Target, a LysM domain-containing protein from Gualtarvirus: MKILLTDVILNTTIMVESNFIISAMSTDSGTAIRYHTGDDNSATTVVAEPIHYITNACNHEFRVYYVKPGDTLSEIAQVLGVSMSHLIKSNPNIVNPDRIYPMQVLKY

Starting binder, a 69-residue minibinder: SLEELRREMERALEELKRRIRESDSPDFREYLRQMYVIVAVWAQDEELQERYGDWFRENFLRPARRILQ

Here is the predicted structure of the unmutated complex.
């Protein structure tokens, strides 16, 4: 399903296929999203629409965790109530589980 | 102070928007958009600001100002 979103950074309308949305989370500036743009590329922006507009269009919730200074992947898995392997599998961009960085967004 | 940190974050968001609009490089523009999201997340979270604000100022905002010049 294609949805129209308002990019607050450029103040433009973008059209995004709902099943291309990789992650979404609320911020003071709007809803931060990452989405597939094709050719194994993705893009990041903030949209004016509230997160429930996006989750309703996608027909699912987004489970994301924002890495804090001092976090380890094993501690995050414990806090979230998921296995370490589930967390790694949900985040294929993690090359080295021992090297996660503050401000990184994890799916779970 | 927390008020000073919030003003720094607001300024960073404004400058990032400007630089994103001006940038012709797709890779650099995407890098700046990712920085924008990071500041927007910190701006909404008072607990992050209280507990880790000095860390954020030193490890993110100061380097970001250098990039944005």
């Amino acid at each position: 399903m294609k949805i129209l979103l308002t990019d607050v950074i450029l103040n433009t309308t973008i059209m995004v296929e709902s099943n291309f949305i990789i992650s979404a989370m609320s911020t003071d500036s709007g809803t931060a999203i990452r989405y597939h743009t094709g050719d194994d590329n993705s893009a990041t922006t903030v949209v004016a629409e509230p997160i429930h507009y996006i989750t309703n269009a996608c027909n699912h919730e987004f489970r994301v965790y924002y890495v804090k200074p001092g976090d380890t992947l094993s501690e995050i898995a414990q806090v979230l109530g998921v296995s370490m392997s589930h967390l790694i599998k949900s985040n294929p961009n993690i090359v080295n589980p021992d090297r996660i960085y503050p401000m990184q967004v994890l799916k779970y | 102070s927390l008020e000073e940190l919030r003003r720094e974050m607001e300024r960073a968001l404004e400058e990032l928007k400007r630089r994103i609009r001006e940038s012709d490089s797709p890779d650099f523009r995407e890098y700046l958009r990712q920085m924008y999201v990071i500041v927007a997340v910190w701006a909404q979270d008072e607990e992050l600001q209280e507990r880790y604000g000095d860390w954020f100022r030193e490890n993110f905002l100061r380097p970001a100002r250098r990039i944005l010049q």

The site spanned target strands and loops. Binder helix 1 met the target loop at Ile9, helix 2 crossed the strands carrying Met25, Thr27, Ala32, Thr44 and Val46, and helix 3 covered Tyr66, Lys68, Pro69 and Met103. Every structure and effect described here came from prediction, not measurement. Each design was made from, and compared with, the best one so far, called the incumbent.

## Design 1: Glu30Leu, Ile38Phe

In helix 2, Glu30 lay against target Ala43 and Thr44, hydrogen bonding to the threonine's backbone and side chain, while Ile38 touched target Met103. The predicted outcome of changing both was a large loss. The model could not place the binder reliably, so no contacts were available to separate the two changes.

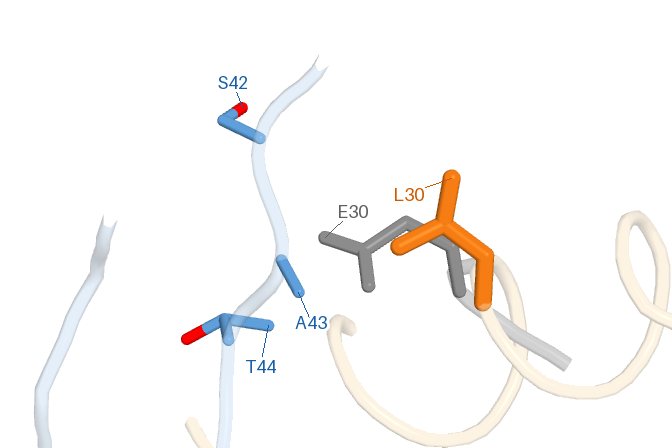
Glu30Leu beside target Ser42, Ala43 and Thr44, with the old side chain gray, the new one orange and target residues blue. The close-ups each come from a single predicted structure, whose polar contacts are dashed; some don't hold up in repeat predictions, and the text doesn't count them.

## Design 2: Phe60Leu

Phe60, in helix 3, rested on target Met103. Leucine was evaluated there, and the computed call was neutral, leaving the incumbent in place. Leu60 only grazed the methionine, which lost binder Phe56 as a neighbor and gained Trp42. The ring at position 60 appeared dispensable.

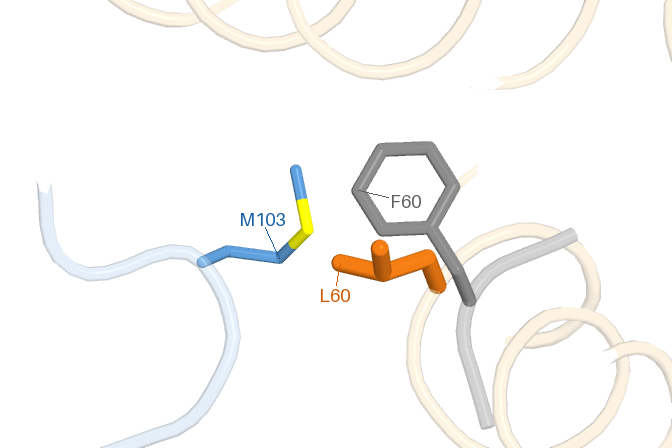
Phe60Leu beside target Met103.

## Design 3: Ile20Val, Glu30Leu, Gln34Arg

Ile20 in helix 1 touched target Ile9, while Glu30 and Gln34 both met target Thr44. The predicted call was sharply reduced binding, and no dependable pose emerged. Suspicion fell on Glu30Leu, shared with Design 1, although neither design isolated it.

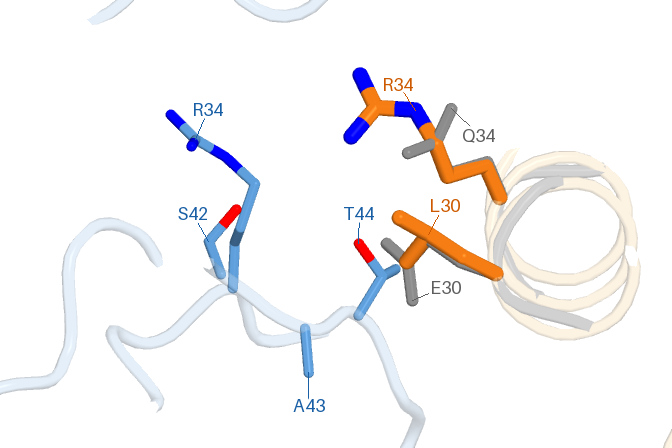
Glu30Leu and Gln34Arg laid onto the earlier pose, with target Arg34, Ser42, Ala43 and Thr44.

## Design 4: Ala40Leu, Val41Ile, Gln44Glu

Toward the end of helix 2, Ala40 touched target Thr27, and Val41 touched target Met25 and Tyr66. Gln44 lay on target Thr27 and Asp28 and hydrogen bonded to the Ser26 backbone. Per the model, these changes probably enhanced recognition, and the design became the incumbent.

Leu40 now also reached target Val46, while Ile41 kept the valine's partners. Glu44 moved its hydrogen bond to the backbone of target Asp28, bringing two negative charges close. Fuller hydrophobic packing may have outweighed that repulsion, but no single change could be credited.

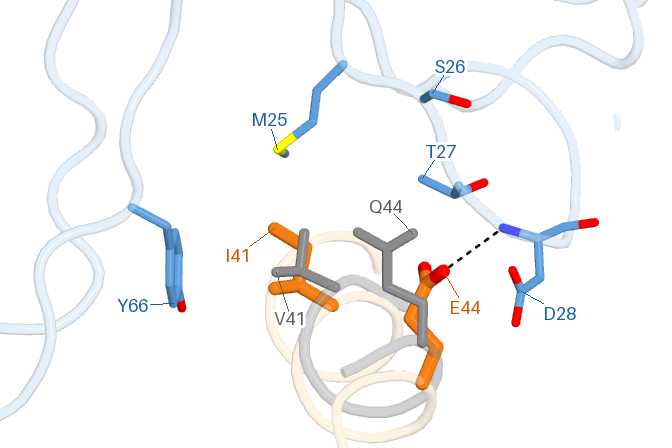
Gln44Glu and Val41Ile with target Met25, Ser26, Thr27, Asp28 and Tyr66.

## Design 5: Glu30Asn, Phe56Val

Glu30 held target Thr44, and Phe56 in helix 3 leaned on target Met103. The modelled outcome for engagement was a large loss. Asn30 bonded to the backbone of target Ser42 and Thr44 but missed the threonine's hydroxyl. Val56 made no lasting contact, and Leu40 left target Val46. Either shortened side chain could have been responsible.

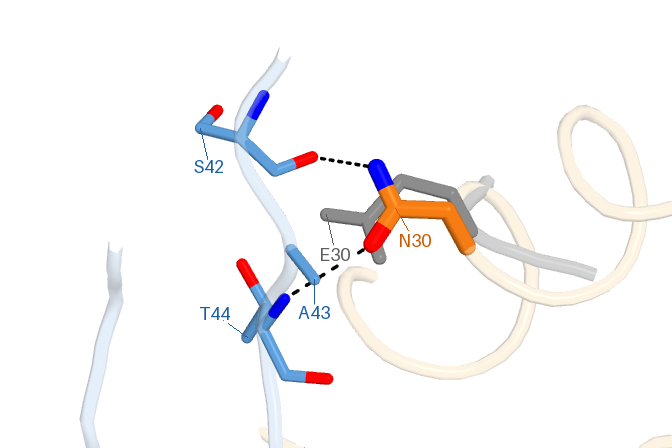
Glu30Asn with target Ser42, Ala43 and Thr44.

## Design 6: Glu30Leu

This time Glu30, the hydrogen-bonding partner of target Thr44, was replaced alone. The predicted effect on binding was strongly unfavorable. Leu30 touched only target Ala43. Leucine's side chain cannot accept hydrogen bonds, so losing the hold on Thr44 was the likely cause, and it may have sufficed to sink Designs 1 and 3.

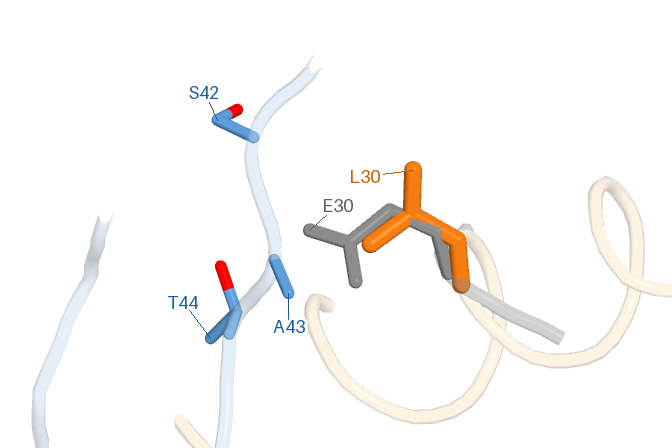
Glu30Leu with target Ser42, Ala43 and Thr44.

## Design 7: Leu48Phe

In the incumbent, Leu48 of helix 3 lay against target Lys68. The predicted call was enhanced binding, and the change was carried forward. Phe48 kept that contact and added target Met103, while Trp42 gained the lysine and Phe60 eased off the methionine. The broader ring probably bridged the nonpolar parts of these two long side chains better.

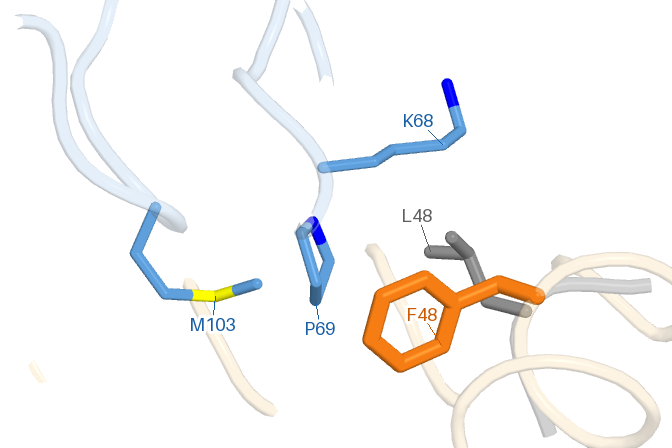
Leu48Phe with target Lys68, Pro69 and Met103.

## Design 8: Glu30Tyr, Tyr36Met

Glu30 bonded to target Thr44, and Tyr36, further along helix 2, touched target Ile9 and Val46. Per the model, the pair probably impaired recognition severely. No trustworthy pose was found. Removing the glutamate could have explained this by itself, so the effect of Met36 remained unknown.

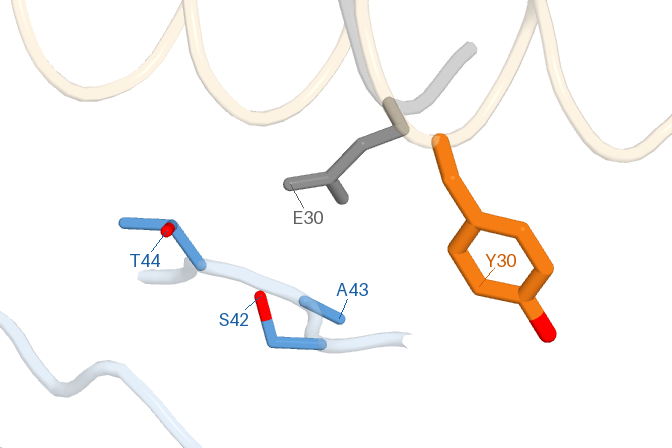
Glu30Tyr with target Ser42, Ala43 and Thr44.

## Design 9: Arg33Ser

Arg33 in helix 2 formed a salt bridge with target Asp7, touched Leu10 and Thr44, and hydrogen bonded to Thr45 and the Thr44 backbone. The predicted outcome was an improvement, and Ser33 joined the incumbent.

Serine retained only a contact with target Thr44, and binder Arg21 came away from target Leu10. The contacts did not explain the gain. A long, flexible arginine can be costly to immobilize and strip of water, which might have offset its interactions.

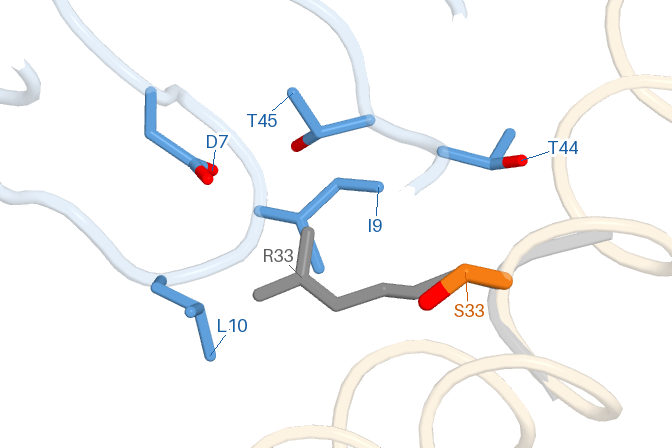
Arg33Ser with target Asp7, Ile9, Leu10, Thr44 and Thr45.

## Design 10: Val37Tyr

Val37, midway along helix 2, sat on target Ala32 and Thr44. Tyrosine was evaluated there, and the computed call was strongly unfavorable. The binder no longer had a reliable placement, plausibly because so large a ring could not fit between the helix and the target strands.

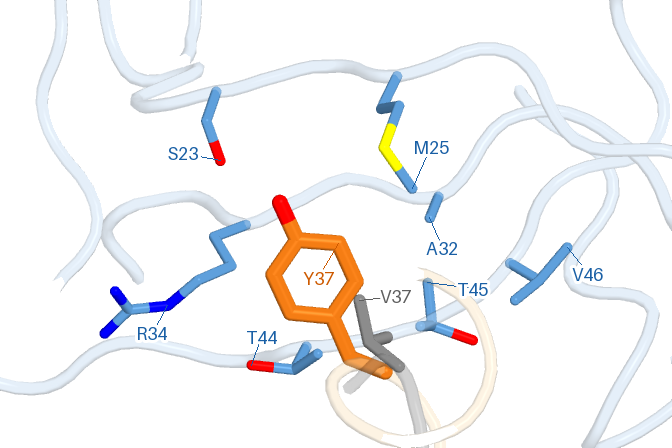
Val37Tyr with target Ser23, Met25, Ala32, Arg34, Thr44, Thr45 and Val46.

## Design 11: Val37Leu, Trp42Gln, Phe56Met

Val37 touched target Ala32 and Thr44, Trp42 touched target Tyr66 and Lys68, and Phe56 touched target Met103. The prediction was greatly reduced binding. Leu37 kept the same partners, Gln42 shifted to the target methionine, and Met56 had no stable contact. Leu40 also lost target Val46, as in Design 5, which likewise replaced Phe56. Losing that ring, crowding at 37 or polarity at 42 could each have contributed.

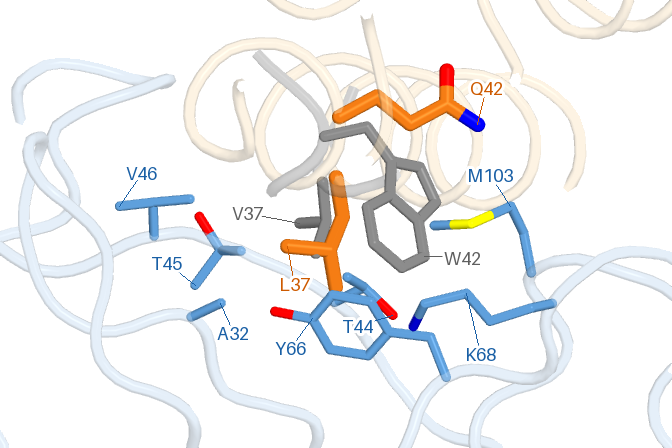
Val37Leu and Trp42Gln with target Ala32, Thr44, Val46, Tyr66, Lys68 and Met103.

## Design 12: Gln34Glu

Gln34 in helix 2 rested on target Thr44. Per the model, the change probably left recognition intact, and it was not adopted. Glu34 made the same contact, suggesting that a similar shape served with or without a negative charge.

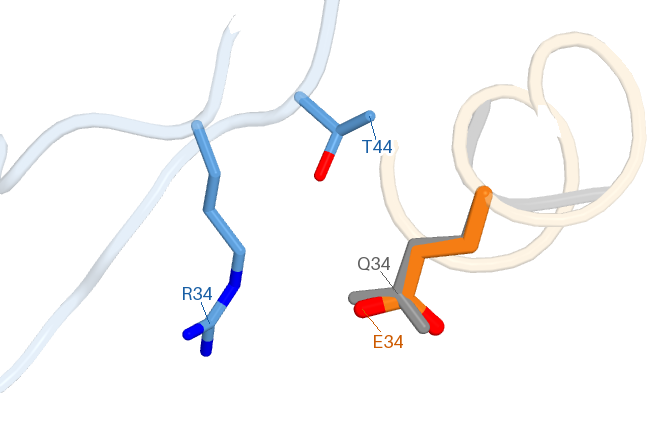
Gln34Glu with target Arg34 and Thr44.

## Design 13: Ser23Thr

Ser23, in the loop after helix 1, had no persistent target contact. The predicted outcome was essentially no change, and serine stayed. Thr23 also stood clear of the target, so its extra methyl presumably had nothing to act on.

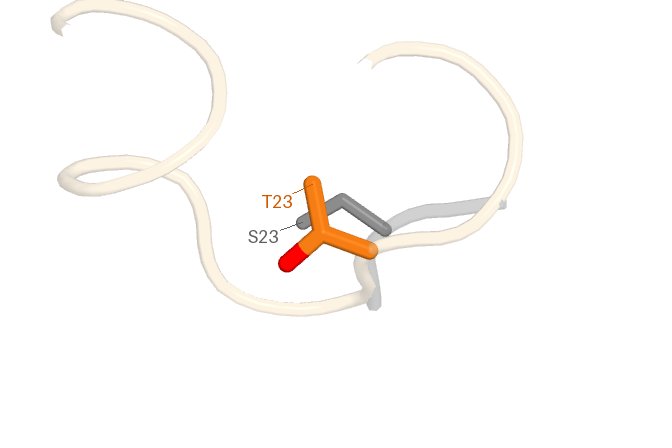
Ser23Thr, with no target residue near enough to draw.

## Design 14: Phe60His

By now Phe60 only brushed target Met103. Histidine was evaluated for its predicted effect on binding, and the call was unfavorable. His60 nevertheless settled against the methionine, and Tyr52 gained a hydrogen bond to the backbone of target Pro69. These contacts did not account for the loss, though a polar ring may have suited the nonpolar surroundings poorly.

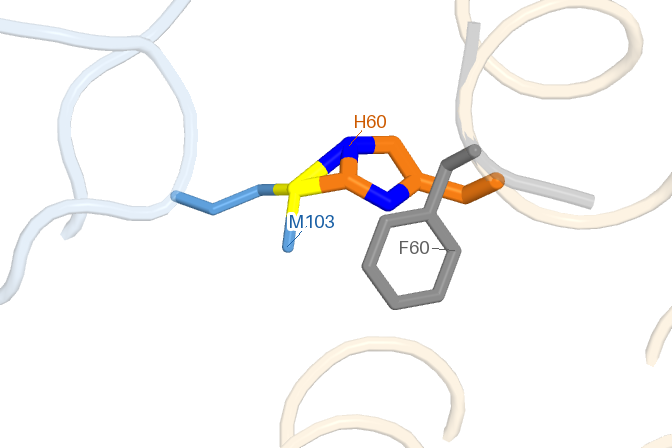
Phe60His beside target Met103.

## Design 15: Trp42Val, Phe60Ile

Trp42 in helix 2 lay on target Tyr66 and Lys68, while Phe60 skimmed target Met103. The predicted call was enhanced binding, and both changes entered the incumbent.

Val42 touched the target methionine, while Ile60 remained marginal. Binder Asp45 gained a hydrogen bond to target Tyr66, Phe48 reached target Pro69, and Arg21 bonded to the backbone of target Val8. Removing the bulky indole may have let its neighbors settle closer, but neither change was tested alone.

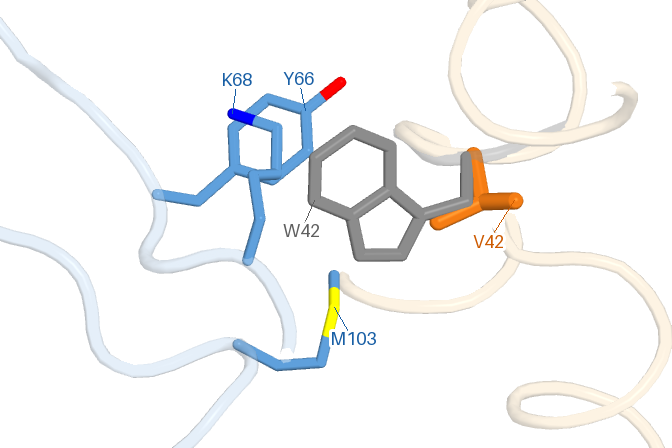
Trp42Val with target Tyr66, Lys68 and Met103.

## Design 16: Arg21Gln

Arg21 in helix 1 hydrogen bonded to the backbone of target Val8 and Ile9. Per the model, glutamine probably left recognition about the same, so arginine was retained. Gln21 kept the Ile9 bond and binder Lys17 took over the one to Val8, suggesting that this target loop accepted different donors.

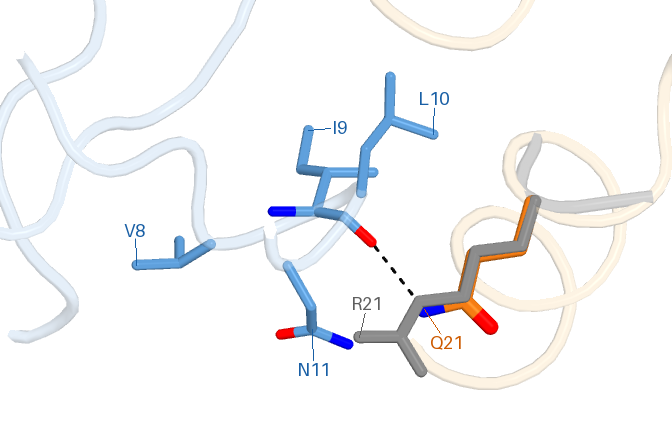
Arg21Gln with target Val8, Ile9, Leu10 and Asn11.

## Design 17: Ile20Val, Glu30Leu, Tyr52Trp

Ile20 touched target Ile9, Glu30 held target Thr44, and Tyr52 in helix 3 covered target Lys68 and Pro69. The computed outcome for engagement was a loss. Val20 added target Leu10 and Trp52 kept the tyrosine's partners, but Leu30 and Ser33 both lost target Thr44. Given Design 6, Glu30Leu was the likeliest cause.

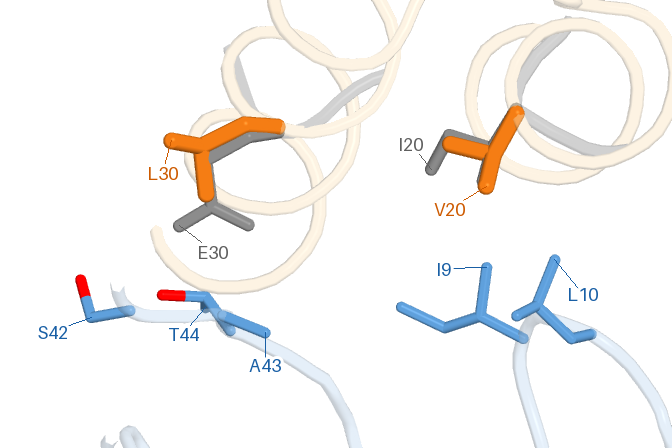
Glu30Leu and Ile20Val with target Ile9, Leu10, Ser42, Ala43 and Thr44.

## Design 18: Ile20Val, Ser33Glu, Val37Ile

Ile20 met target Ile9, Ser33 met target Thr44, and Val37 met target Ala32 and Thr44. Evaluated together, the changes were predicted to be strongly unfavorable. Val20 kept its partner and Ile37 added target Val46, but Glu33 hardly reached the target. Glu30 lost its packing against target Ala43 and Thr44, and Arg21 its bond to target Val8. Extra bulk at 37, or a second carboxylate near Glu30, may have unseated the helix.

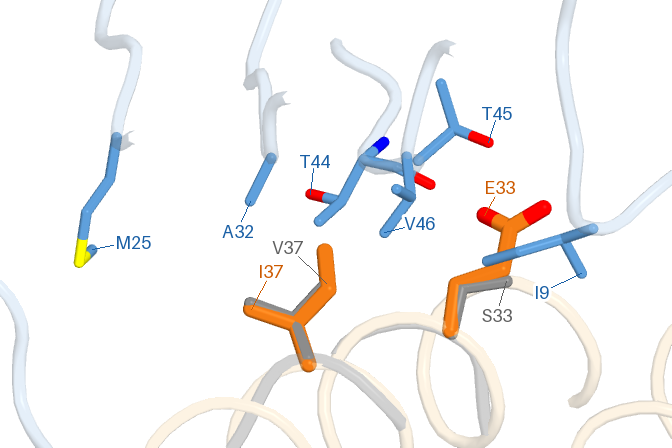
Val37Ile and Ser33Glu with target Ile9, Met25, Ala32, Thr44, Thr45 and Val46.

## Design 19: Phe48Ala, Tyr52His

Phe48 spanned target Tyr66, Lys68, Pro69 and Met103, sharing the lysine and proline with Tyr52. The predicted call was much weaker binding. Ala48 scarcely reached target Lys68, His52 moved to target Gly70, and Val42 lost target Met103. Together the changes probably removed too much aromatic cover from this patch.

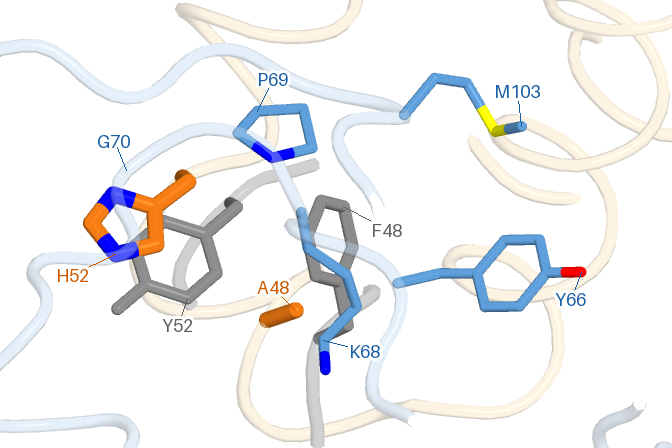
Phe48Ala and Tyr52His with target Tyr66, Lys68, Pro69, Gly70 and Met103.

## The final design

Design 15 was the best overall, with far better predicted engagement than the start. It carried Arg33Ser, Ala40Leu, Val41Ile, Trp42Val, Gln44Glu, Leu48Phe and Phe60Ile.

Final sequence: SLEELRREMERALEELKRRIRESDSPDFREYLSQMYVIVLIVAEDEEFQERYGDWFRENILRPARRILQ

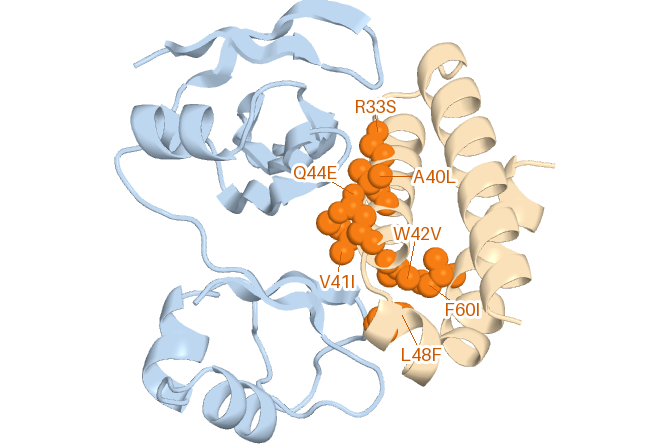
The final complex, with the target pale blue, the binder pale orange and side chains that differ from the start as orange spheres.

## What the target wanted

Along binder helix 2, the predictions favored glutamate at 30 to hydrogen bond with target Thr44, a small serine at 33, and a compact valine at 37 over target Ala32. Leu40 and Ile41 supplied larger aliphatic groups against the target strands, favored as a set with Glu44. Valine at 42 was favored together with Ile60. In helix 3, the preference was for aromatic cover of target Lys68, Pro69 and Met103, most clearly from Phe48, flanked by Tyr52 and the untested Trp55. Binder positions 21, 23 and 34 tolerated the polar replacements tried singly.

The predictions argued most clearly against replacing Glu30 or placing a large ring at 37, and also against histidine at 60. Evidence from combined changes suggested avoiding even modest extra bulk at 37, an acid at 33, the loss of Phe56, and shrinking 48 and 52 together.